The target is the GST C-terminal domain of human glutathione S-transferase theta-2.

Target sequence: DLQARARVHEYLGWHADCIRGTFGIPLWVQVLGPLIGVQVPKEKVERNRTAMDQALQWLEDKFLGDRPFLAGQQVTLADLMALEELMQPVALGYELFEGRPRLAAWRGRVEAFLGAELCQEAHSIILSILEQAAKKT

Starting minibinder sequence: SRLRRDNEAARLRVLARFMLRAGRISPAQERRINRVASEYARTGDARGFRQALREILEASGDDLTEAFFLDFLSFEALDFF

Predicted structure:
């Protein structure tokens, strides 16, 4: 209980440093930049891909490891926040889980815990953003 | 914006399901929070939404902080819509 709470706070601190913003850049590249007339430079796109790969590997190896969830044996806010951030580039067509079987299995476990219909509803916002951006062109 | 409210409502439903499955709220509480989330998305009336969020925060006890809940609800990209 106390151990799991400490792990959640550790993850959320790391999340703020390494996940937040990193996995949102694809949306900027594909949607928000074009919407306001800004082109994200190619070298920044490549650095972002490297940053995402490194963050995913760290997430799988160090936070998840052989545990079913990021903070241990039970779903916590850490899992919810991680899933919501990772699904941003997935909705845009990125392959985040190829070559990362433990993380792919973790995604399935969190989605099963919440219910697939609820997860699909929560993730559909990215598709709505794409739709709204298309209307503004 | 409607898109922002849709996102916030969906994330409130996720938090309610999390609390239900964690044994911190009842099914009746989850159903009520879901109704409030839908009404907020539709009308923009945040009074019930804020009450539901306080209810979830109280049910969480020492497990989560208000700051982390508010962070989970946010999606800054929606400021563009």
């Amino acid at each position: 209980d106390l151990q799991a709470r400490a792990r959640v706070h550790e993850y959320l601190g790391w999340h703020a440093d390494c996940i937040r913003g990193t996995f949102g850049i694809p949306l900027w590249v594909q949607v928000l930049g074009p919407l306001i007339g800004v082109q994200v430079p190619k070298e920044k796109v490549e650095r972002n891909r490297t940053a995402m790969d490194q963050a995913l590997q760290w997430l799988e190896d160090k936070f998840l490891g052989d545990r079913p969830f990021l903070a241990g044996q039970q779903v916590t806010l850490a899992d919810l926040m991680a899933l919501e951030e990772l699904m941003q580039p997935v909705a845009l067509g990125y392959e985040l889980f190829e070559g990362r079987p433990r993380l792919a299995a973790w995604r399935g476990r969190v989605e099963a815990f919440l219910g697939a219909e609820l997860c699909q509803e929560a993730h559909s916002i990215i598709l709505s953003i794409l739709e709204q951006a298309a209307k503004k062109t | 914006s409607r898109l922002r409210r849709d996102n916030e409502a969906a994330r409130l439903r996720v938090l309610a399901r999390f609390m239900l499955r964690a044994g911190r709220i009842s099914p009746a509480q989850e159903r009520r929070i879901n109704r409030v989330a839908s009404e907020y998305a539709r009308t923009g009336d945040a009074r019930g939404f804020r009450q539901a969020l306080r209810e979830i925060l109280e049910a969480s006890g020492d497990d989560l902080t208000e700051a982390f809940f508010l962070d989970f609800l946010s999606f800054e990209a929606l400021d563009f819509f």

All structures and binding outcomes here are computational predictions, not measurements.

## Variant 1: D63->W

Binder D63 lies in a loop, near the like-charged target D1. For the D63->W variant, we expect weaker binding than for the starting design, which remains the running best. Tryptophan finds no steady partner, and binder R11 and V14 lose their packing against target E84 and L80, respectively. The bulky ring may unsettle the fit while adding nothing of its own.

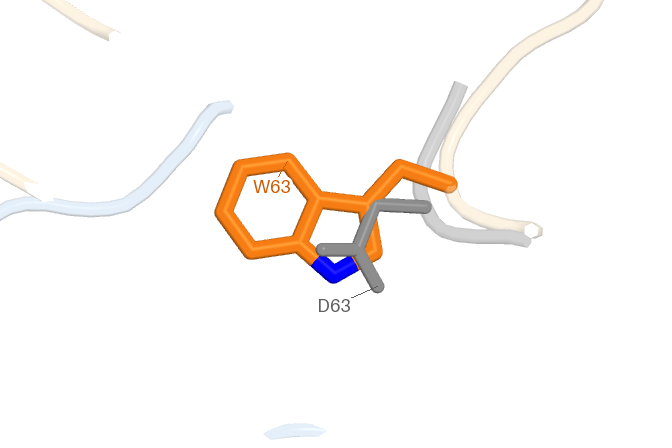
D63->W, with the old binder laid onto the new pose, the old side chain gray and the new one orange; target residues, blue in close-ups, are too distant to draw. The close-ups each come from a single predicted structure, whose polar contacts are dashed; a bond that most other predictions lack is treated as absent in the text.

## Variant 2: F68->R

Binder F68, in helix 4, rests against target H9, L12 and L77. Predicted affinity after F68->R is essentially unchanged, and the mutation is not kept. Arginine retains only target L12, while binder D71 and S74 gain hydrogen bonds to target R20. An aromatic ring seems dispensable here.

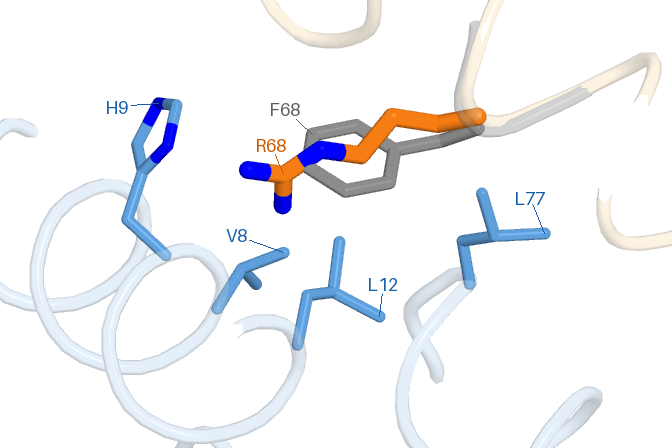
F68->R beside target V8, H9, L12 and L77.

## Variant 3: N7->M

Binder N7, in helix 1, touches target I125. When N7->M is modeled, the complex is destabilized, so asparagine stays. Methionine reaches target I126 and I129 instead, the binder shifts, and its R13 loses both target L118 and a salt bridge to target E121. Accommodating the longer side chain may cost contacts further along the helix.

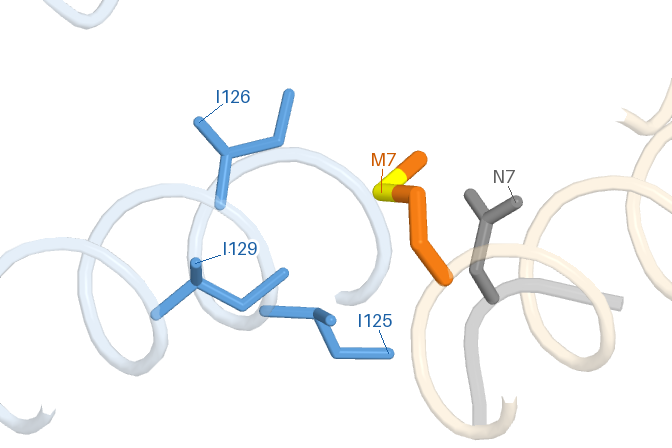
N7->M with target I125, I126 and I129.

## Variant 4: V14->I

Binder V14, in helix 1, sits among target L80, L114 and L118. Carrying V14->I, the modeled complex appears more stable, and this variant becomes the running best. Isoleucine meets the same leucines. Its extra carbon probably fills this hydrophobic patch more fully while preserving valine's branched shape.

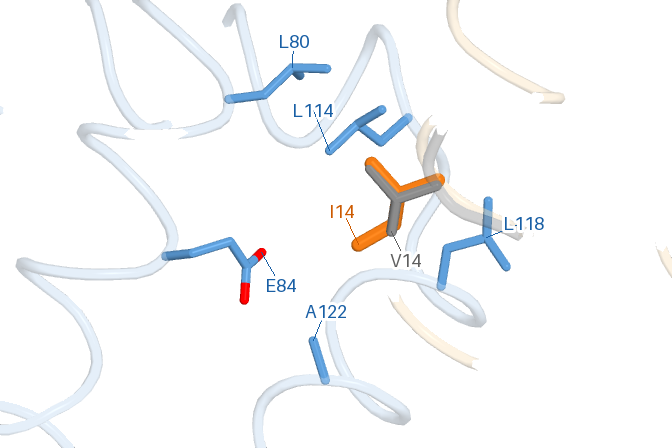
V14->I among target L80, E84, L114, L118 and A122.

## Variant 5: F18->L

Binder F18, in helix 1, contacts target V75, T76, L80 and F113. For the F18->L variant, we expect far weaker binding than for the running best, and it is set aside. The binder docks differently, placing L18 against target Q132 and A133. Losing the ring may loosen an anchor in this sequence context, but the contacts do not explain so large a rearrangement.

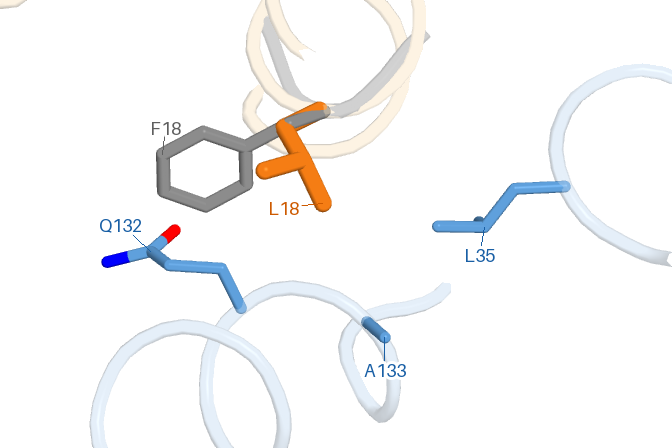
F18->L near target L35, Q132 and A133, with the old binder laid onto the new pose.

## Variant 6: R21->Q

Binder R21, in helix 1, leans on target F113. Predicted affinity after R21->Q is slightly reduced, so arginine stays. Glutamine still touches F113 and hydrogen-bonds to its backbone, but packing is lost between binder R17 and target L114, and between binder F18 and target V75. These neighboring losses may account for the small cost.

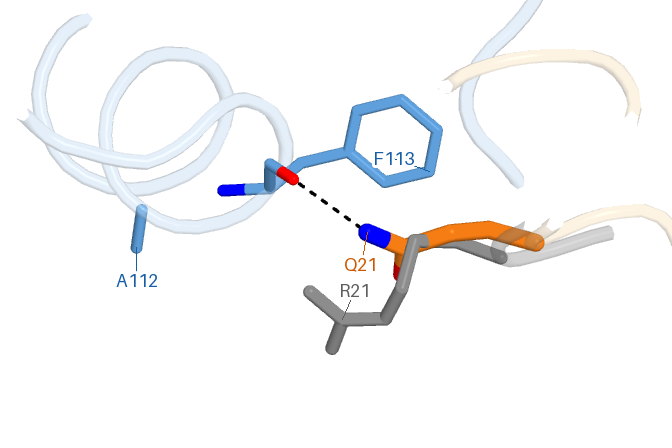
R21->Q beside target A112 and F113.

## Variant 7: V36->K

Binder V36, in helix 2, has no steady contact with the target. When V36->K is modeled, the complex is essentially unaffected, and the running best stands. Lysine also finds no partner, as suits a position outside the interface. A new backbone hydrogen bond between binder D63 and target H9 brings no evident benefit.

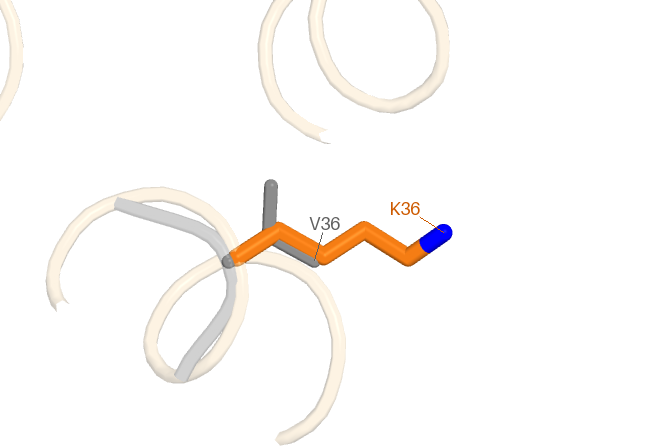
V36->K, with no target residue near enough to draw.

## Variant 8: L3->H/R13->I

In helix 1, binder L3 touches target I125, S128 and I129, while binder R13 lies along target L118 and E121, forming a salt bridge with the latter. Carrying L3->H/R13->I, the modeled complex appears far less stable than the running best, and both mutations are dropped. Histidine contacts target I129 and Q132, whereas isoleucine only grazes target L118. Loss of the salt bridge and of nonpolar packing plausibly contributes, although the two mutations' effects cannot be separated.

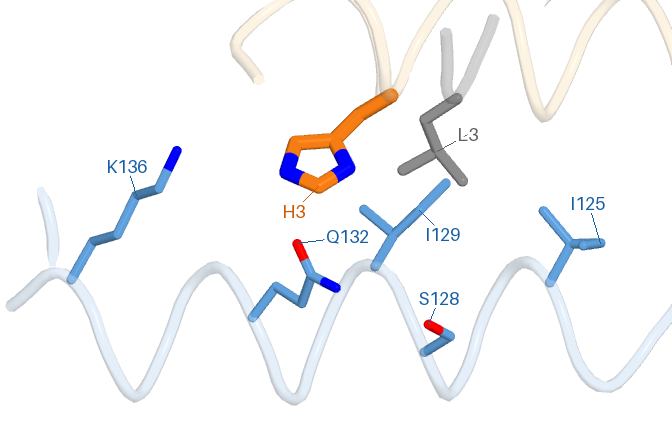
L3->H with target I125, S128, I129, Q132 and K136.

## Variant 9: F18->Y

This mutation adds a hydroxyl to binder F18, whose ring meets target V75, T76, L80 and F113. For the F18->Y variant, we expect weaker binding than for the running best, which is retained. Tyrosine keeps those partners, but binder L3 parts from target I125 and S128, and binder R13 from target L118. Fitting a hydroxyl into this largely nonpolar site may nudge helix 1.

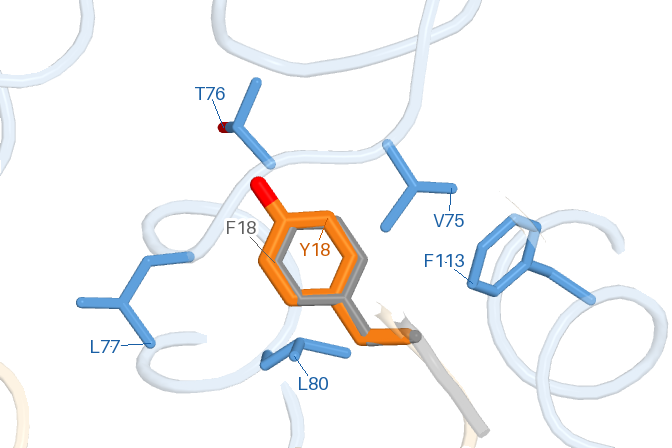
F18->Y among target V75, T76, L77, L80 and F113.

## Variant 10: L64->Y

Binder L64, in the loop before helix 4, touches target L77. Predicted affinity after L64->Y is improved, and the mutation joins V14->I in the running best. Tyrosine keeps the packing and adds a hydrogen bond to the backbone of target L77, which binder F69 now also touches. The gain probably comes from engaging both the nonpolar side chain and the polar backbone of this leucine.

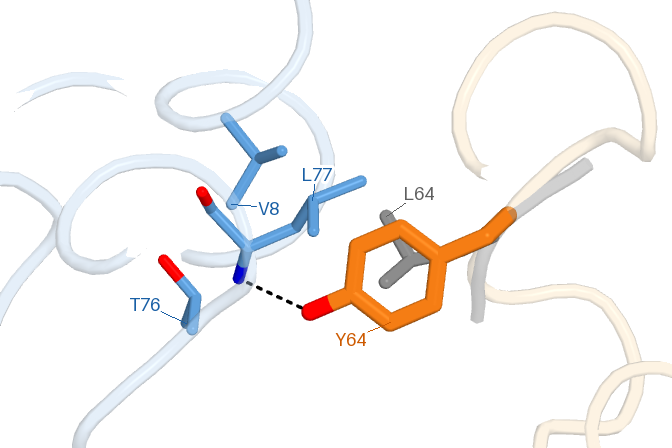
L64->Y beside target V8, T76 and L77.

## Variant 11: R21->I/D71->E

Binder R21 touches target F113 and hydrogen-bonds to its backbone; binder D71, in helix 4, forms a salt bridge with target R20. When R21->I/D71->E is modeled, stability is about the same, and neither mutation is kept. Isoleucine preserves only the packing against F113. Glutamate trades the salt bridge for a backbone hydrogen bond with target R20 and contact with target M81, so gains and losses may cancel.

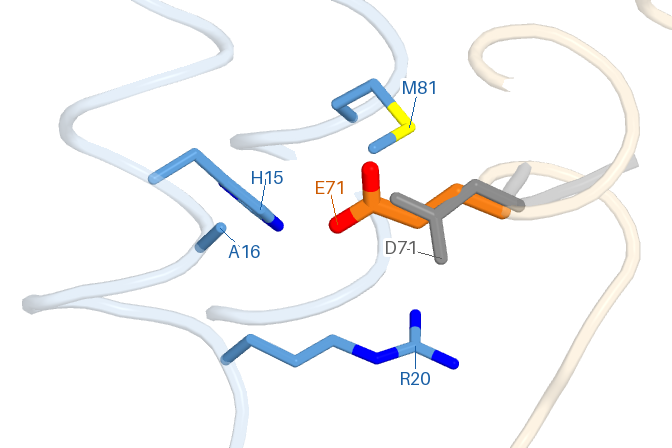
D71->E with target H15, A16, R20 and M81.

## Variant 12: F75->N/F80->Q

Binder F75, in a loop, contacts target Q88, I125, I126 and I129. Binder F80, in helix 5, meets target W28, L32 and I36 and has a backbone hydrogen bond to target K136. Carrying F75->N/F80->Q, the modeled complex appears about as stable as the running best, which stands. Asparagine hydrogen-bonds to target Q88, and glutamine merely brushes target W28. A new salt bridge from binder R11 to target E85 may compensate, but the contacts do not fully explain this tolerance.

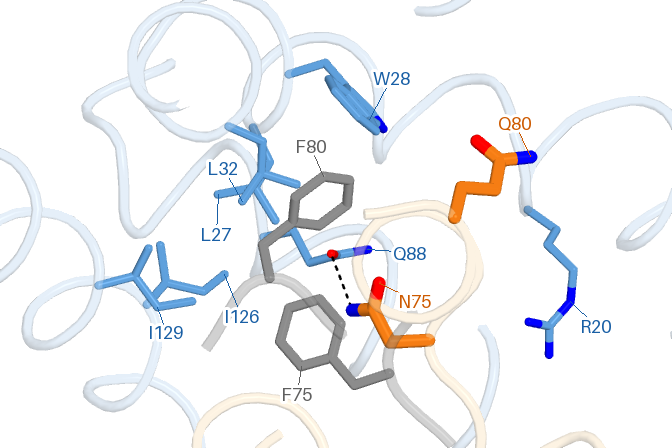
F75->N/F80->Q with target R20, L27, W28, L32, Q88, I126 and I129.

## Variant 13: D62->Y

Binder D62, a loop residue, makes only glancing contact with target R5. For the D62->Y variant, we expect slightly weaker binding than for the running best, so aspartate stays. Tyrosine has no steady partner, and the neighboring binder D63 loses its salt bridge to R5. A large ring may disturb this loop without offering any packing in return.

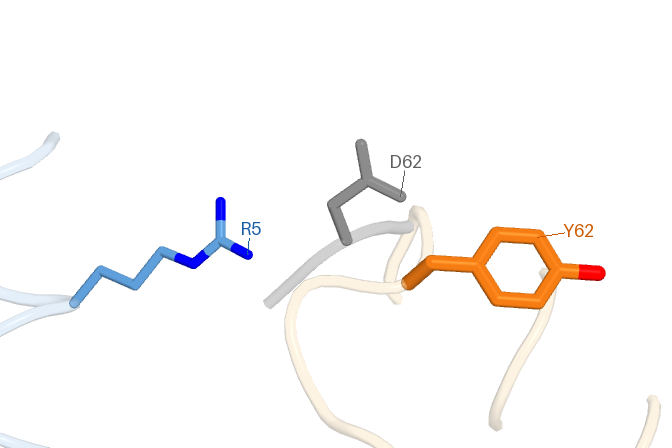
D62->Y near target R5.

## Variant 14: R13->N/F68->L

Binder R13 lies against target L118 and pairs with target E121, while binder F68 touches target H9 and L12. Predicted affinity after R13->N/F68->L is greatly reduced, and the pair is discarded. The binder adopts a different pose in which neither new residue holds a steady contact. Because position 68 tolerates arginine and variant 8 also removes R13, losing R13 is the likelier cause, though no variant isolates it.

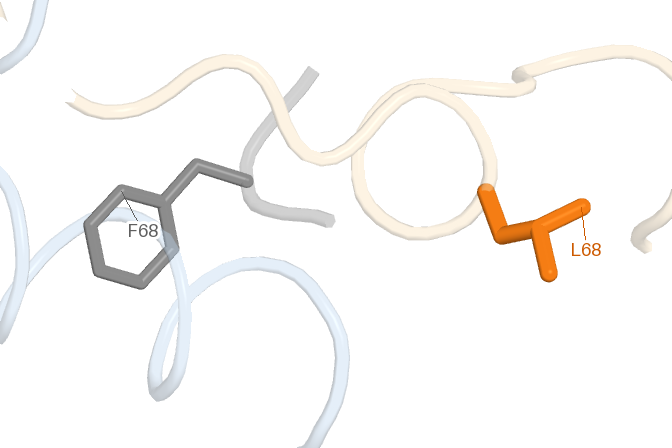
F68->L, with the old binder laid onto the new pose and no target residue near enough to draw.

## Variant 15: F18->L/F68->D

Binder F18 sits against target V75, T76, L80 and F113, and binder F68 against target H9 and L12. When F18->L/F68->D is modeled, the complex is slightly stabilized, and both mutations enter the running best. Leucine keeps all of the ring's partners, while aspartate retains only target L12. The contrast with variant 5 suggests that leucine suits the site provided the pose holds. Binder Y64, D68 or both may help to hold it, and neither new mutation can be credited alone.

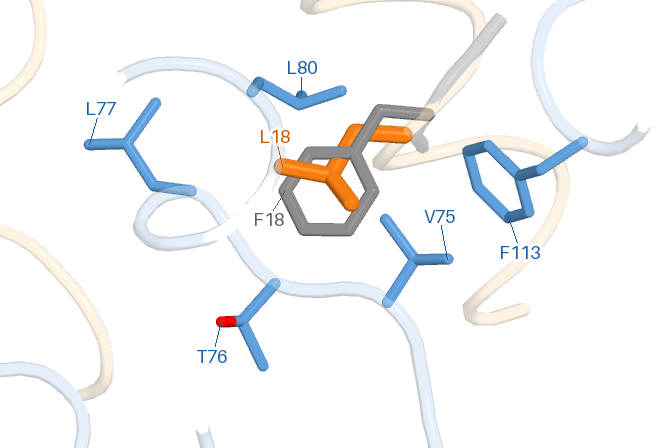
F18->L among target V75, T76, L77, L80 and F113.

## Variant 16: F72->Y

Binder F72, in helix 4, nestles against target L77, L80, M81 and E84. Carrying F72->Y, the modeled complex appears about as stable as the running best, and phenylalanine stays. Tyrosine has the same partners, suggesting that the ring supplies the packing and the hydroxyl is simply tolerated.

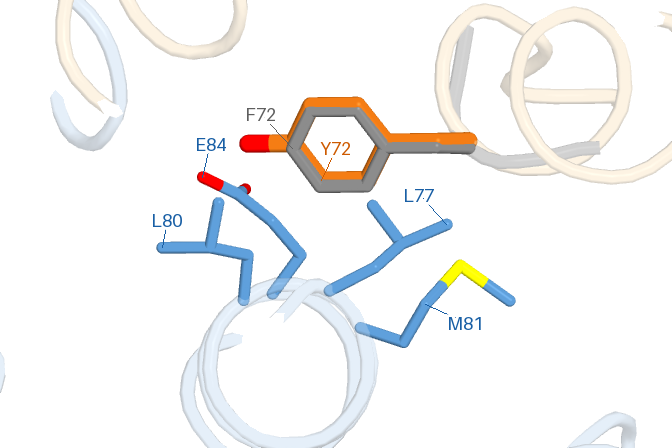
F72->Y with target L77, L80, M81 and E84.

## Variant 17: D62->R

This mutation reverses the charge of binder D62, which only grazes target R5. For the D62->R variant, we expect binding on par with that of the running best, which is retained. The new residue makes a backbone hydrogen bond with R5, while binder D63 loses its salt bridge there. Charge at position 62 seems to matter little.

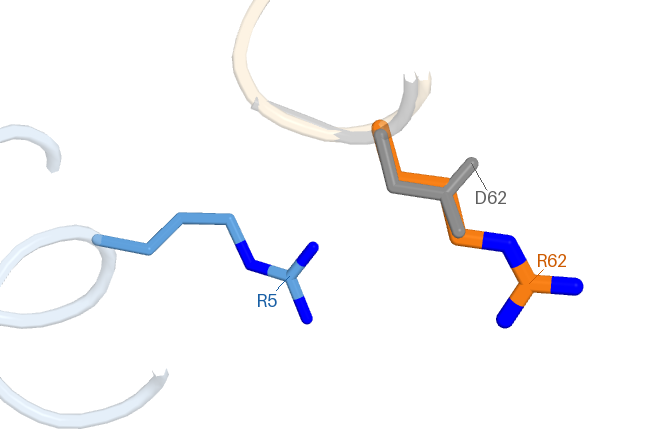
D62->R near target R5.

## Variant 18: D63->Q

In the running best, binder D63 forms a salt bridge with target R5. Predicted affinity after D63->Q is essentially unchanged, and the mutation is not kept. Glutamine makes a backbone hydrogen bond with R5, and binder D68 takes over the salt bridge, which may offset the loss.

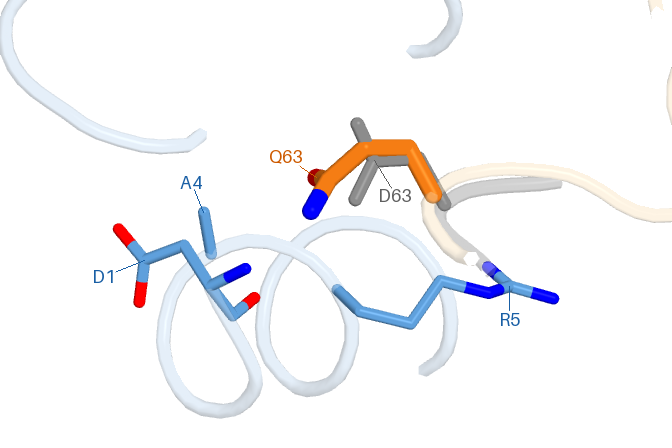
D63->Q beside target D1, A4 and R5.

## Variant 19: D62->G/F75->D

Binder D62 brushes target R5, and binder F75 covers target Q88, I125, I126 and I129. When D62->G/F75->D is modeled, the complex is largely unaffected, and neither mutation is carried forward. Glycine makes a backbone hydrogen bond with target R5, while aspartate scarcely reaches target Q88. Together with variant 12, this suggests that binder F75 contributes less than its broad contacts imply.

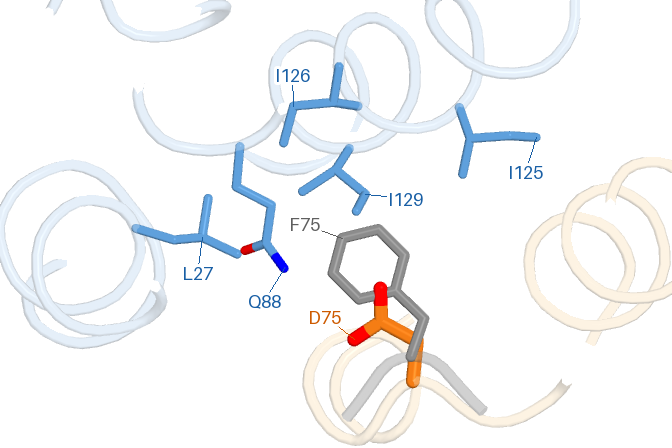
F75->D with target L27, Q88, I125, I126 and I129.

## Overall best design

The best design carries V14->I/F18->L/L64->Y/F68->D. It is predicted to bind far more strongly than the starting design, and its interface is modeled with confidence.

Final sequence: SRLRRDNEAARLRILARLMLRAGRISPAQERRINRVASEYARTGDARGFRQALREILEASGDDYTEADFLDFLSFEALDFF

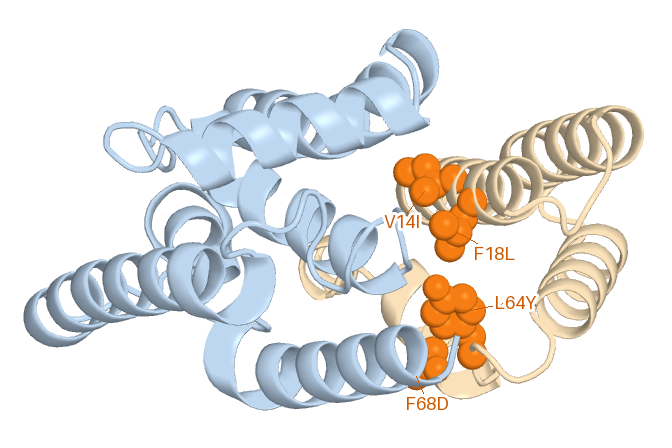
The final complex, with the target pale blue, the binder pale orange and side chains that differ from the start as orange spheres.

## What the predictions favor

The predictions favor closely fitted nonpolar side chains over target L77, L80, F113, L114 and L118. On the binder, this means isoleucine over valine at 14, and phenylalanine or, depending on context, leucine at 18. Tyrosine at 64 combines packing with a hydrogen bond to the target backbone, and either phenylalanine or tyrosine serves at 72. Arginine at 13, paired with target E121, appears worth keeping, although that evidence comes only from double mutations.

Binder positions 68, 75 and 80 accept polar replacements in the combinations tried, and 62 and 63 do not require a negative charge. The predictions disfavor tyrosine at 62, tryptophan at 63, methionine at 7, tyrosine at 18 and, slightly, glutamine at 21. Above all, they disfavor changes that pull helix 1 off its contacts or move the binder into another pose.